Engineer: The target is FliT, the flagellar chaperone for FliD, from Shewanella; the sequence may be only one domain.
Target sequence: MVEVGVNEYINLLDDINSKALLVLDKINSVSAEDELSSSLVQELHELIEKRATLLQALVSDDDFTDREALEHQLILSQRLTVKSKKVLSHRLSLLHSNTAAKRQIKAYQAIESNR
Starting antibody, heavy and light variable domains: VH: DVQLQESGPSLVKPSQTLSLTCSVTGDSIRGRELSWIRKFPGNRLEYMGYVNRRGTTEYNPSLKSRISITRDTSKNQYYLDLNSVTTEDTATYYCANTYLSYWGQGTLVTVSA VL: DIVLTQSPATLSVTPGNSVSLSCRASQSIANLLHWYQQKSHESPRLLIKFANTLESGIPSRFSGSGSGTDFTLSINSVETEDFGMYFCQQSLEEIYTFGGGTKLEIK

Computed backbone of the complex, before any changes:
Amino acid sequence: MVEVGVNEYINLLDDINSKALLVLDKINSVSAEDELSSSLVQELHELIEKRATLLQALVSDDDFTDREALEHQLILSQRLTVKSKKVLSHRLSLLHSNTAAKRQIKAYQAIESNR
Amino acid sequence: DVQLQESGPSLVKPSQTLSLTCSVTGDSIRGRELSWIRKFPGNRLEYMGYVNRRGTTEYNPSLKSRISITRDTSKNQYYLDLNSVTTEDTATYYCANTYLSYWGQGTLVTVSA
Amino acid sequence: DIVLTQSPATLSVTPGNSVSLSCRASQSIANLLHWYQQKSHESPRLLIKFANTLESGIPSRFSGSGSGTDFTLSINSVETEDFGMYFCQQSLEEIYTFGGGTKLEIK
């Protein structure tokens, strides 16, 4: 069976969205303090930026009139944004918790040394 | 104008397979996605699943072992198969586009001995 | 599972008055909440997409508001053709869920 007829931009947008979701799953599976985590977050940011650029190009293309396809891509973009914010916000909270604990330990150690 | 029309049997016996067709007119289904939704007696709506433009499917976990959504682009049709039905599968079945802005008229399927 | 809770289950109103229908999500769904009307013997009809964007061809007396978990559909000066069922639907997950519906009926 032959699959036909997808705009080049729509294919690229879908592929980038899929890659971004896979990167999000990897971020969720790694410790927030793991060095891999920061490289995955950078990759996610680059994928989101690339997708935004392609979506803007599609919106600006006077020859593209498929409103249904465009609205579908907008839903995918908002899903990606919501999921990304949730994942990154949670991991930032974990990192802040660890930093606060380290500050408390250092403060305690300073008090003990004054004797 | 794109039109969606569900068709199939209105009565199915328990343990059989419910098979429905969604016929599309006014546009090609190439590059399109299609969803199936059902409405139970009592006005509860349930999203059943979709087939995307590449033929990949995603199904509601409650139906995953029983449901199959397929398509034939040469006939401009989508298909729903639901295996091993019970009276609890009695519902009005709809096909609709990706973001549910465009629905078929619906077809009532009764599952009864 | 994202559960959408609609209230009230039934709303009786005299034509000409205004009403508000509530949909609450069990977790934040941002603006990925859509509203549908379904009259007897008809298919659902999309009214509002993305919480507050009116679908083309829908009368301006319909409006939507809210984000996150709490959403409202408002009908200003209800007309007789507005009676029927109203459903909210989330699209944050690929497998959509619907609210239980609000029946709008003549008082």
Residues are numbered sequentially along each chain. Structures and binding outcomes alike come from a computational model, not from laboratory measurement. First, what happens to binding if we go with heavy Arg53 to Val together with light Phe50 to Tyr?

Analyst: It is predicted to get much weaker. In the parent, heavy Arg53, in CDR-H2, forms a salt bridge with the target's Asp14, hydrogen-bonds to Asn11 and the backbone of Ile10, and packs against Ile10 and Asp14. Light Phe50, in CDR-L2, packs on the target's Ile75. In the mutant, neither new residue is placed reliably, so its contacts can't be read. Val has no charge to offer Asp14, which may contribute, but the two substitutions came together and the blame can't be divided. The parent stays as it was.

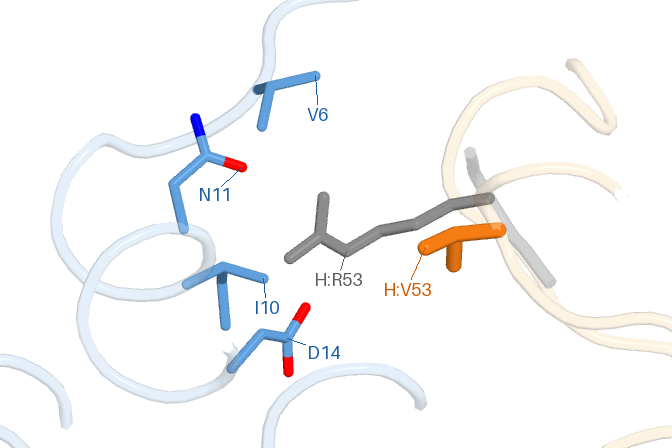
Heavy Arg53 (gray) to Val (orange), with the target's Val6, Ile10, Asn11 and Asp14 in blue. Each close-up shows one of several predicted models, with close polar atoms joined by dashes; the text counts only contacts that most of the models share.

Engineer: Still on the starting design, is the light Glu94 to Asp mutant worth pursuing for binding?

Analyst: Not for binding; it is predicted to be about the same. Glu94 sits in CDR-L3 and makes only slight contact with the target's Arg79. Asp keeps the negative charge on a shorter side chain, and the model now shows a salt bridge to Arg79. That looks like a gain on paper, yet the contacts don't explain why it brings no predicted benefit. The parent is unchanged.

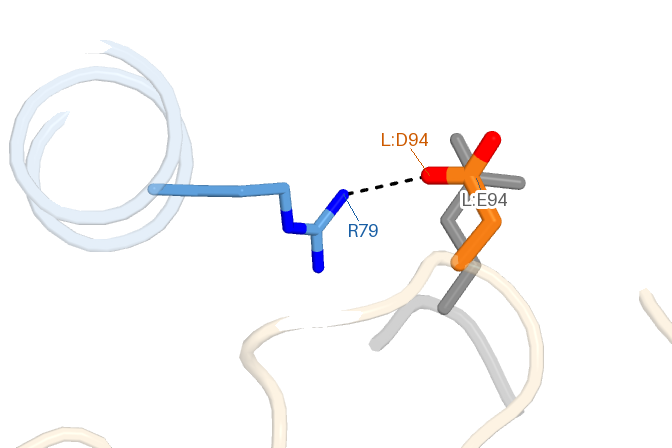
Light Glu94 to Asp, with the target's Arg79.

Engineer: Suppose heavy Tyr99 to Asn were present. Would this binder become a poorer binder of the target?

Analyst: No, a better one, according to the model. Tyr99, in CDR-H3, packs on the target's Glu68, Glu71 and Ile75 and hydrogen-bonds to Glu71. Asn gives up all of that for a hydrogen bond from its side chain to the backbone of Glu68. A plausible inference is that a small polar side chain suits this acidic, polar patch better than a bulky aromatic one, though counting contacts alone would not have predicted it. Asn99 is carried forward into the parent.

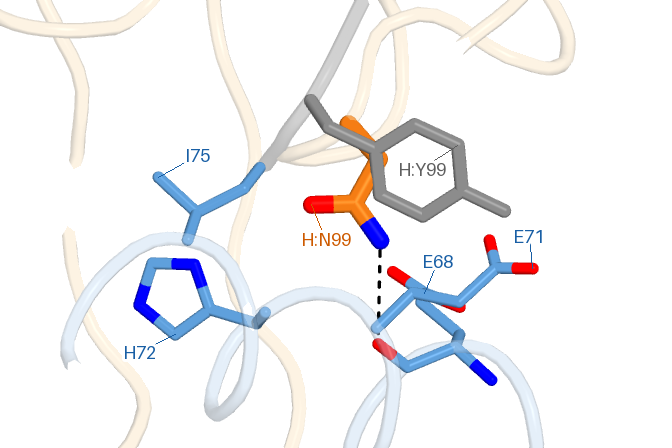
Heavy Tyr99 to Asn, with the target's Glu68, Glu71, His72 and Ile75.

Engineer: With Asn99 in place, what happens to binding if we go with light Ser91 to Tyr and light Glu93 to Thr?

Analyst: Binding is predicted to get much weaker. Both residues are in CDR-L3, and in the parent each makes a backbone hydrogen bond to the target's Arg79; Ser91 also packs on Ile75. In the mutant, neither position is modelled with confidence. Tyr is far larger than Ser and may not fit where Ser91 sat, but Thr also removes a negative charge, and the pair can't be separated. The parent still differs from the start only by Asn99.

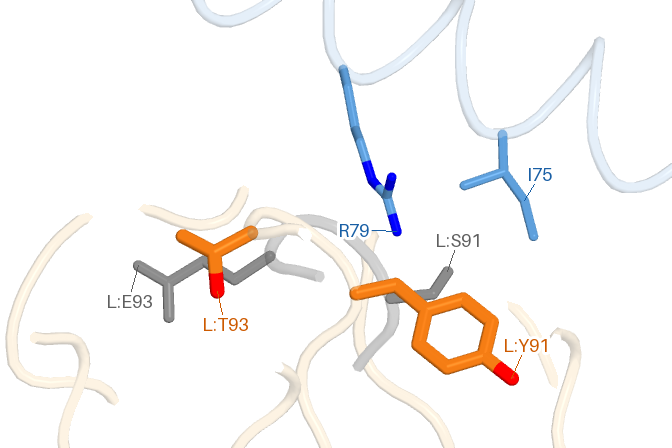
Light Ser91 to Tyr and Glu93 to Thr, with the target's Ile75 and Arg79.

Engineer: Is the light Asn31 to Ser mutant worth pursuing for binding?

Analyst: Not for binding; the prediction is roughly unchanged. Asn31, in CDR-L1, hydrogen-bonds to the target's Gln78. The shorter Ser is only just in reach of Gln78, and the hydrogen bond disappears. Since losing it costs little, that bond probably contributes little in this parent, which is kept.

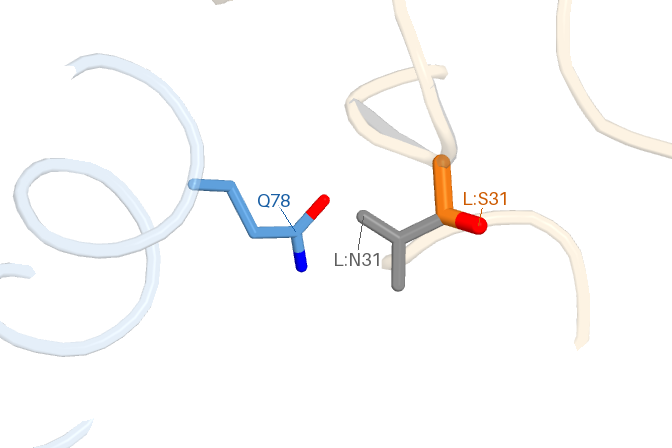
Light Asn31 to Ser, with the target's Gln78.

Engineer: Suppose heavy Arg54 to Leu were present. Would this binder become a poorer binder of the target?

Analyst: No, about as good as before, by prediction. Arg54 is in CDR-H2, beside the important-looking Arg53, but in this parent it has only a light touch on the target's Asn11 and Asp15. Leu makes no lasting contact at all, while light Ala30 picks up some packing on Gln78. Removing a charge that was barely engaged would be expected to matter little. The parent keeps Arg54.

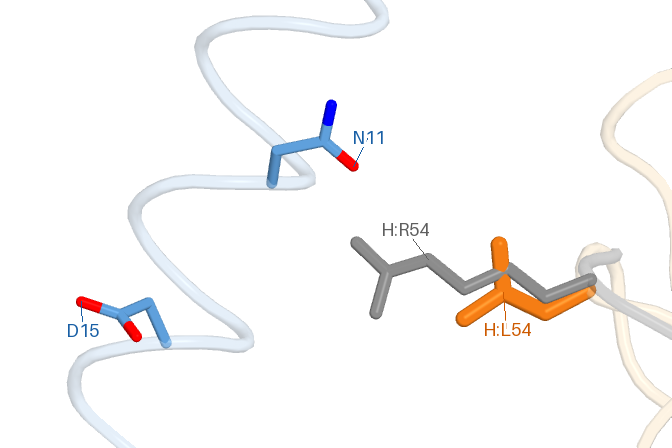
Heavy Arg54 to Leu, with the target's Asn11 and Asp15.

Engineer: What happens to binding if we go with light Tyr96 to Gly?

Analyst: Nothing really; it is predicted to be roughly unchanged. Tyr96, in CDR-L3, only skims the target's Arg79, and Gly, with no side chain, doesn't reach the target. Elsewhere, heavy Glu33 now packs on and hydrogen-bonds to the target's His72, while heavy Thr98 loses its packing there. Tyr96 seems to be a bystander at this interface. The parent stands.

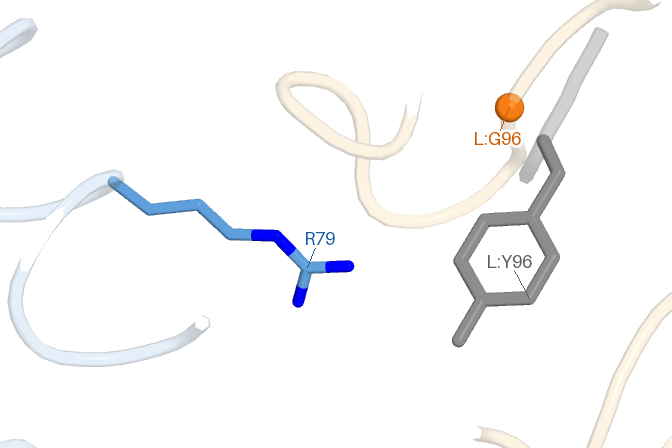
Light Tyr96 to Gly, with the target's Arg79.

Engineer: Back to heavy position 54: is the Arg54 to Gln mutant worth pursuing for binding?

Analyst: Not for binding; the model rates it about equal. The parent's Arg54 has the same slight contact with the target's Asn11 and Asp15, and Gln, polar but uncharged, holds neither. Greasy Leu and polar Gln give the same result, which suggests the position is tolerant in this parent. Arg54 stays.

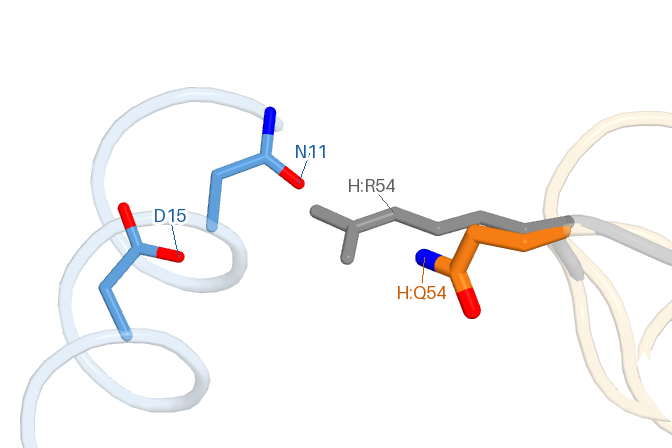
Heavy Arg54 to Gln, with the target's Asn11 and Asp15.

Engineer: Suppose heavy Ser101 to Arg were present. Would this binder become a poorer binder of the target?

Analyst: No, a better one, the model predicts. Ser101, in CDR-H3, has no steady contact with the target. Arg packs on the target's Glu68 and forms salt bridges with both Glu68 and Glu71. Around it, heavy Asn99 gains a hydrogen bond to Glu68 and heavy Tyr102 packs there, though heavy Asn97 loses its packing on that residue. Opposite charges are the likely reason, apparently outweighing the nearness of the target's Arg67, which is positive too. The parent now carries heavy Asn99 and Arg101.

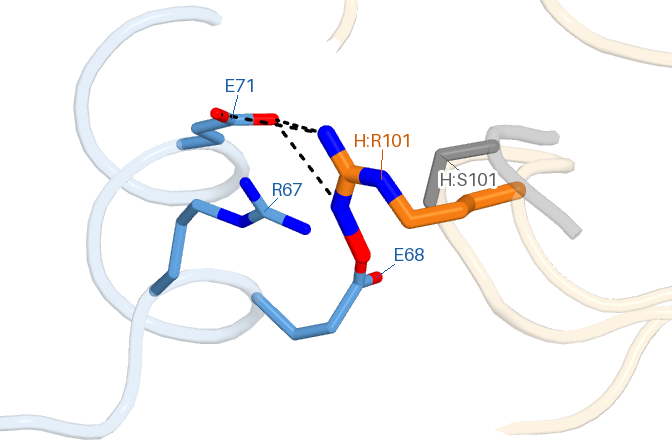
Heavy Ser101 to Arg, with the target's Arg67, Glu68 and Glu71.

Engineer: On that new parent, what happens to binding if we go with light Glu55 to Asp?

Analyst: Nothing really, by prediction. Light residue 55, in CDR-L2, has no steady contact with the target as Glu or as Asp, and the charge is the same. The one change noted is that light Lys49 no longer sits close to the target's Arg67, a like-charged neighbor. With no contact to alter, little effect is expected. The parent is kept.

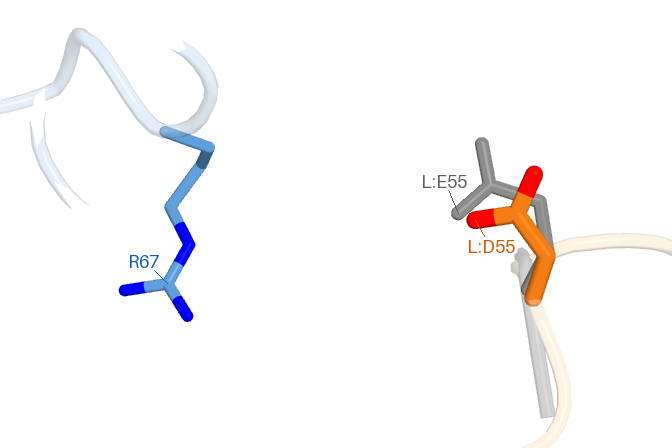
Light Glu55 to Asp, with the target's Arg67.

Engineer: Is the heavy Arg30 to Met mutant worth pursuing for binding?

Analyst: Not for binding; it is predicted to be unchanged. Arg30, in CDR-H1, makes marginal contact with the target's Val4. Met packs against Val4 more fully, as one hydrophobic side chain can against another, but the model gives no credit for it. This contact may simply be too minor to count. Arg30 remains.

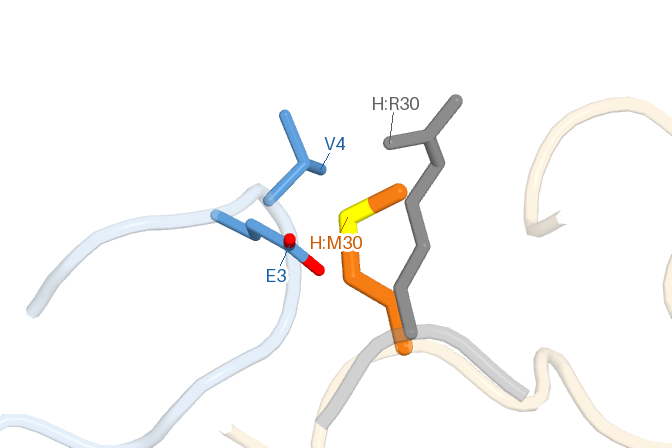
Heavy Arg30 to Met, with the target's Glu3 and Val4.

Engineer: Suppose light Phe50 to Pro were present, this time on its own. Would this binder become a poorer binder of the target?

Analyst: No, about as good as before, in the model. Phe50 packs on the target's Glu71 and Ile75; Pro does little more than graze Gln78. Other packing goes too, from heavy Arg101 on Glu68 and light Lys49 on Glu71. In return, light Ser28 makes a backbone hydrogen bond to Lys86, and light Glu93 forms a salt bridge with Lys83. Those gains may offset the losses. The parent keeps Phe50.

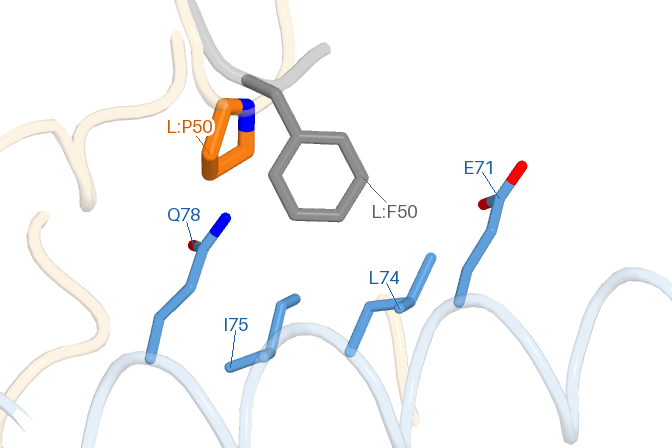
Light Phe50 to Pro, with the target's Glu71, Leu74, Ile75 and Gln78.

Engineer: What happens to binding if we go with heavy Glu33 to Ser?

Analyst: Nothing really; the prediction is roughly level. Glu33, in CDR-H1, has only fleeting contact with the target's His72, and the smaller, uncharged Ser has none that lasts. So little was at stake that a neutral result is unsurprising. Glu33 stays in the parent.

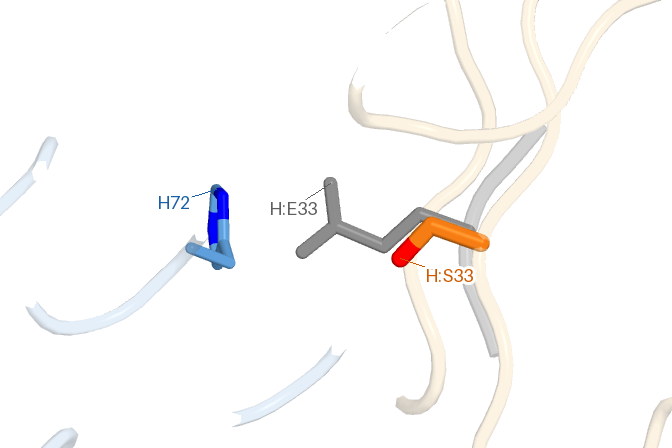
Heavy Glu33 to Ser, with the target's His72.

Engineer: Is the heavy Thr98 to Glu mutant worth pursuing for binding?

Analyst: Not for binding; it is predicted to perform about the same. Thr98, in CDR-H3, packs on the target's His72, and so does Glu. The added negative charge brings no new contact here, so the interaction is essentially preserved. The parent keeps Thr98.

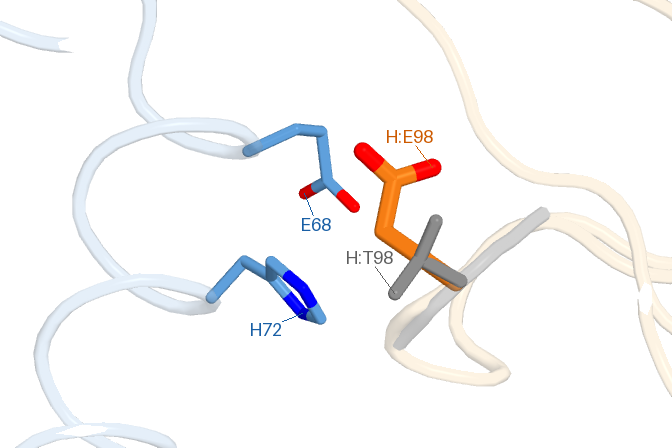
Heavy Thr98 to Glu, with the target's Glu68 and His72.

Engineer: Suppose heavy Thr98 to Ile and light Ala30 to Gly were both present. Would this binder become a poorer binder of the target?

Analyst: No, a better one, by prediction. Ile98 still packs on the target's His72, as Thr98 did. In CDR-L1, Ala30 has a faint contact with Val82, and Gly30 is similarly faint on Gln78 and Val82. The clearer gains are nearby: light Gln27 hydrogen-bonds to Lys86, light Asn31 packs on Gln78, and light Leu92 packs on Lys83. Gly may let CDR-L1 settle differently, but that is a guess, and neither substitution can be credited alone. Both enter the parent.

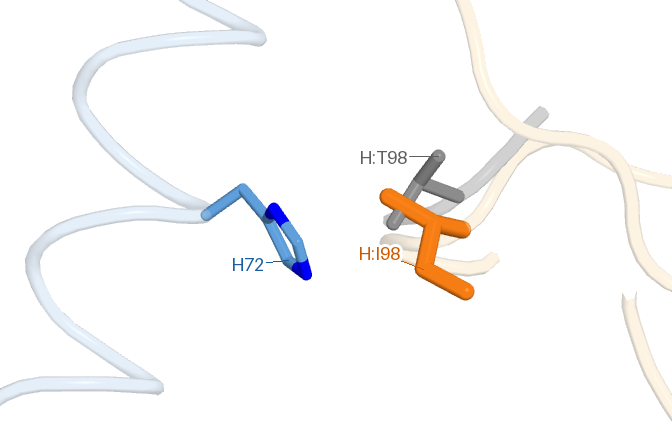
Heavy Thr98 to Ile, with the target's His72.

Engineer: Which design ends up best overall?

Analyst: This last parent, with heavy Ile98, Asn99 and Arg101 and light Gly30. It is predicted to bind far better than the starting antibody.
Final antibody, heavy and light variable domains: VH: DVQLQESGPSLVKPSQTLSLTCSVTGDSIRGRELSWIRKFPGNRLEYMGYVNRRGTTEYNPSLKSRISITRDTSKNQYYLDLNSVTTEDTATYYCANINLRYWGQGTLVTVSA VL: DIVLTQSPATLSVTPGNSVSLSCRASQSIGNLLHWYQQKSHESPRLLIKFANTLESGIPSRFSGSGSGTDFTLSINSVETEDFGMYFCQQSLEEIYTFGGGTKLEIK

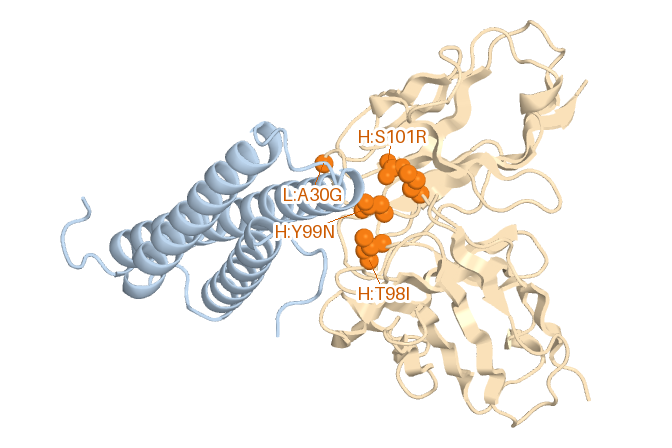
The whole final complex, target pale blue and binder pale orange, with the side chains that differ from the start as orange spheres.

Engineer: So what does this target want from a binder?

Analyst: The predictions favor positive charge against its acidic residues. Heavy Arg101 is the clearest case, tested alone, bridging Glu68 and Glu71. Heavy Arg32 to Asp66, heavy Arg53 to Asp14 and light Lys49 to Glu71 follow the same logic, though 32 and 49 were never varied and 53 changed only alongside light Phe50.

Engineer: And the rest of CDR-H3?

Analyst: At heavy 99, a small polar Asn is favored over Tyr. At 98, Thr, Glu and Ile all pack on His72; Ile appears in the best design, but its benefit is tied up with light Gly30.

Engineer: What about the light chain?

Analyst: Ser91 and Leu92 offer backbone hydrogen bonds to Arg79, while Leu92 also packs on Val82 and Lys83, and Glu93 pairs with Lys83. Keeping 91 small and 93 acidic is the cautious choice, since changing both together is predicted to be costly. Phe50 gives hydrophobic packing on Ile75, yet Pro is tolerated there.

Engineer: What should be avoided?

Analyst: Removing heavy Arg53's charge, at least in combination with a change at light 50, and putting bulk at light 91, with the same doubt about its partner. Expect little, too, from the single changes tried at heavy 30, 33 and 54 or light 31, 55, 94 and 96. The light Asp94 and heavy Met30 mutants also show that an extra modelled contact does not guarantee better predicted binding.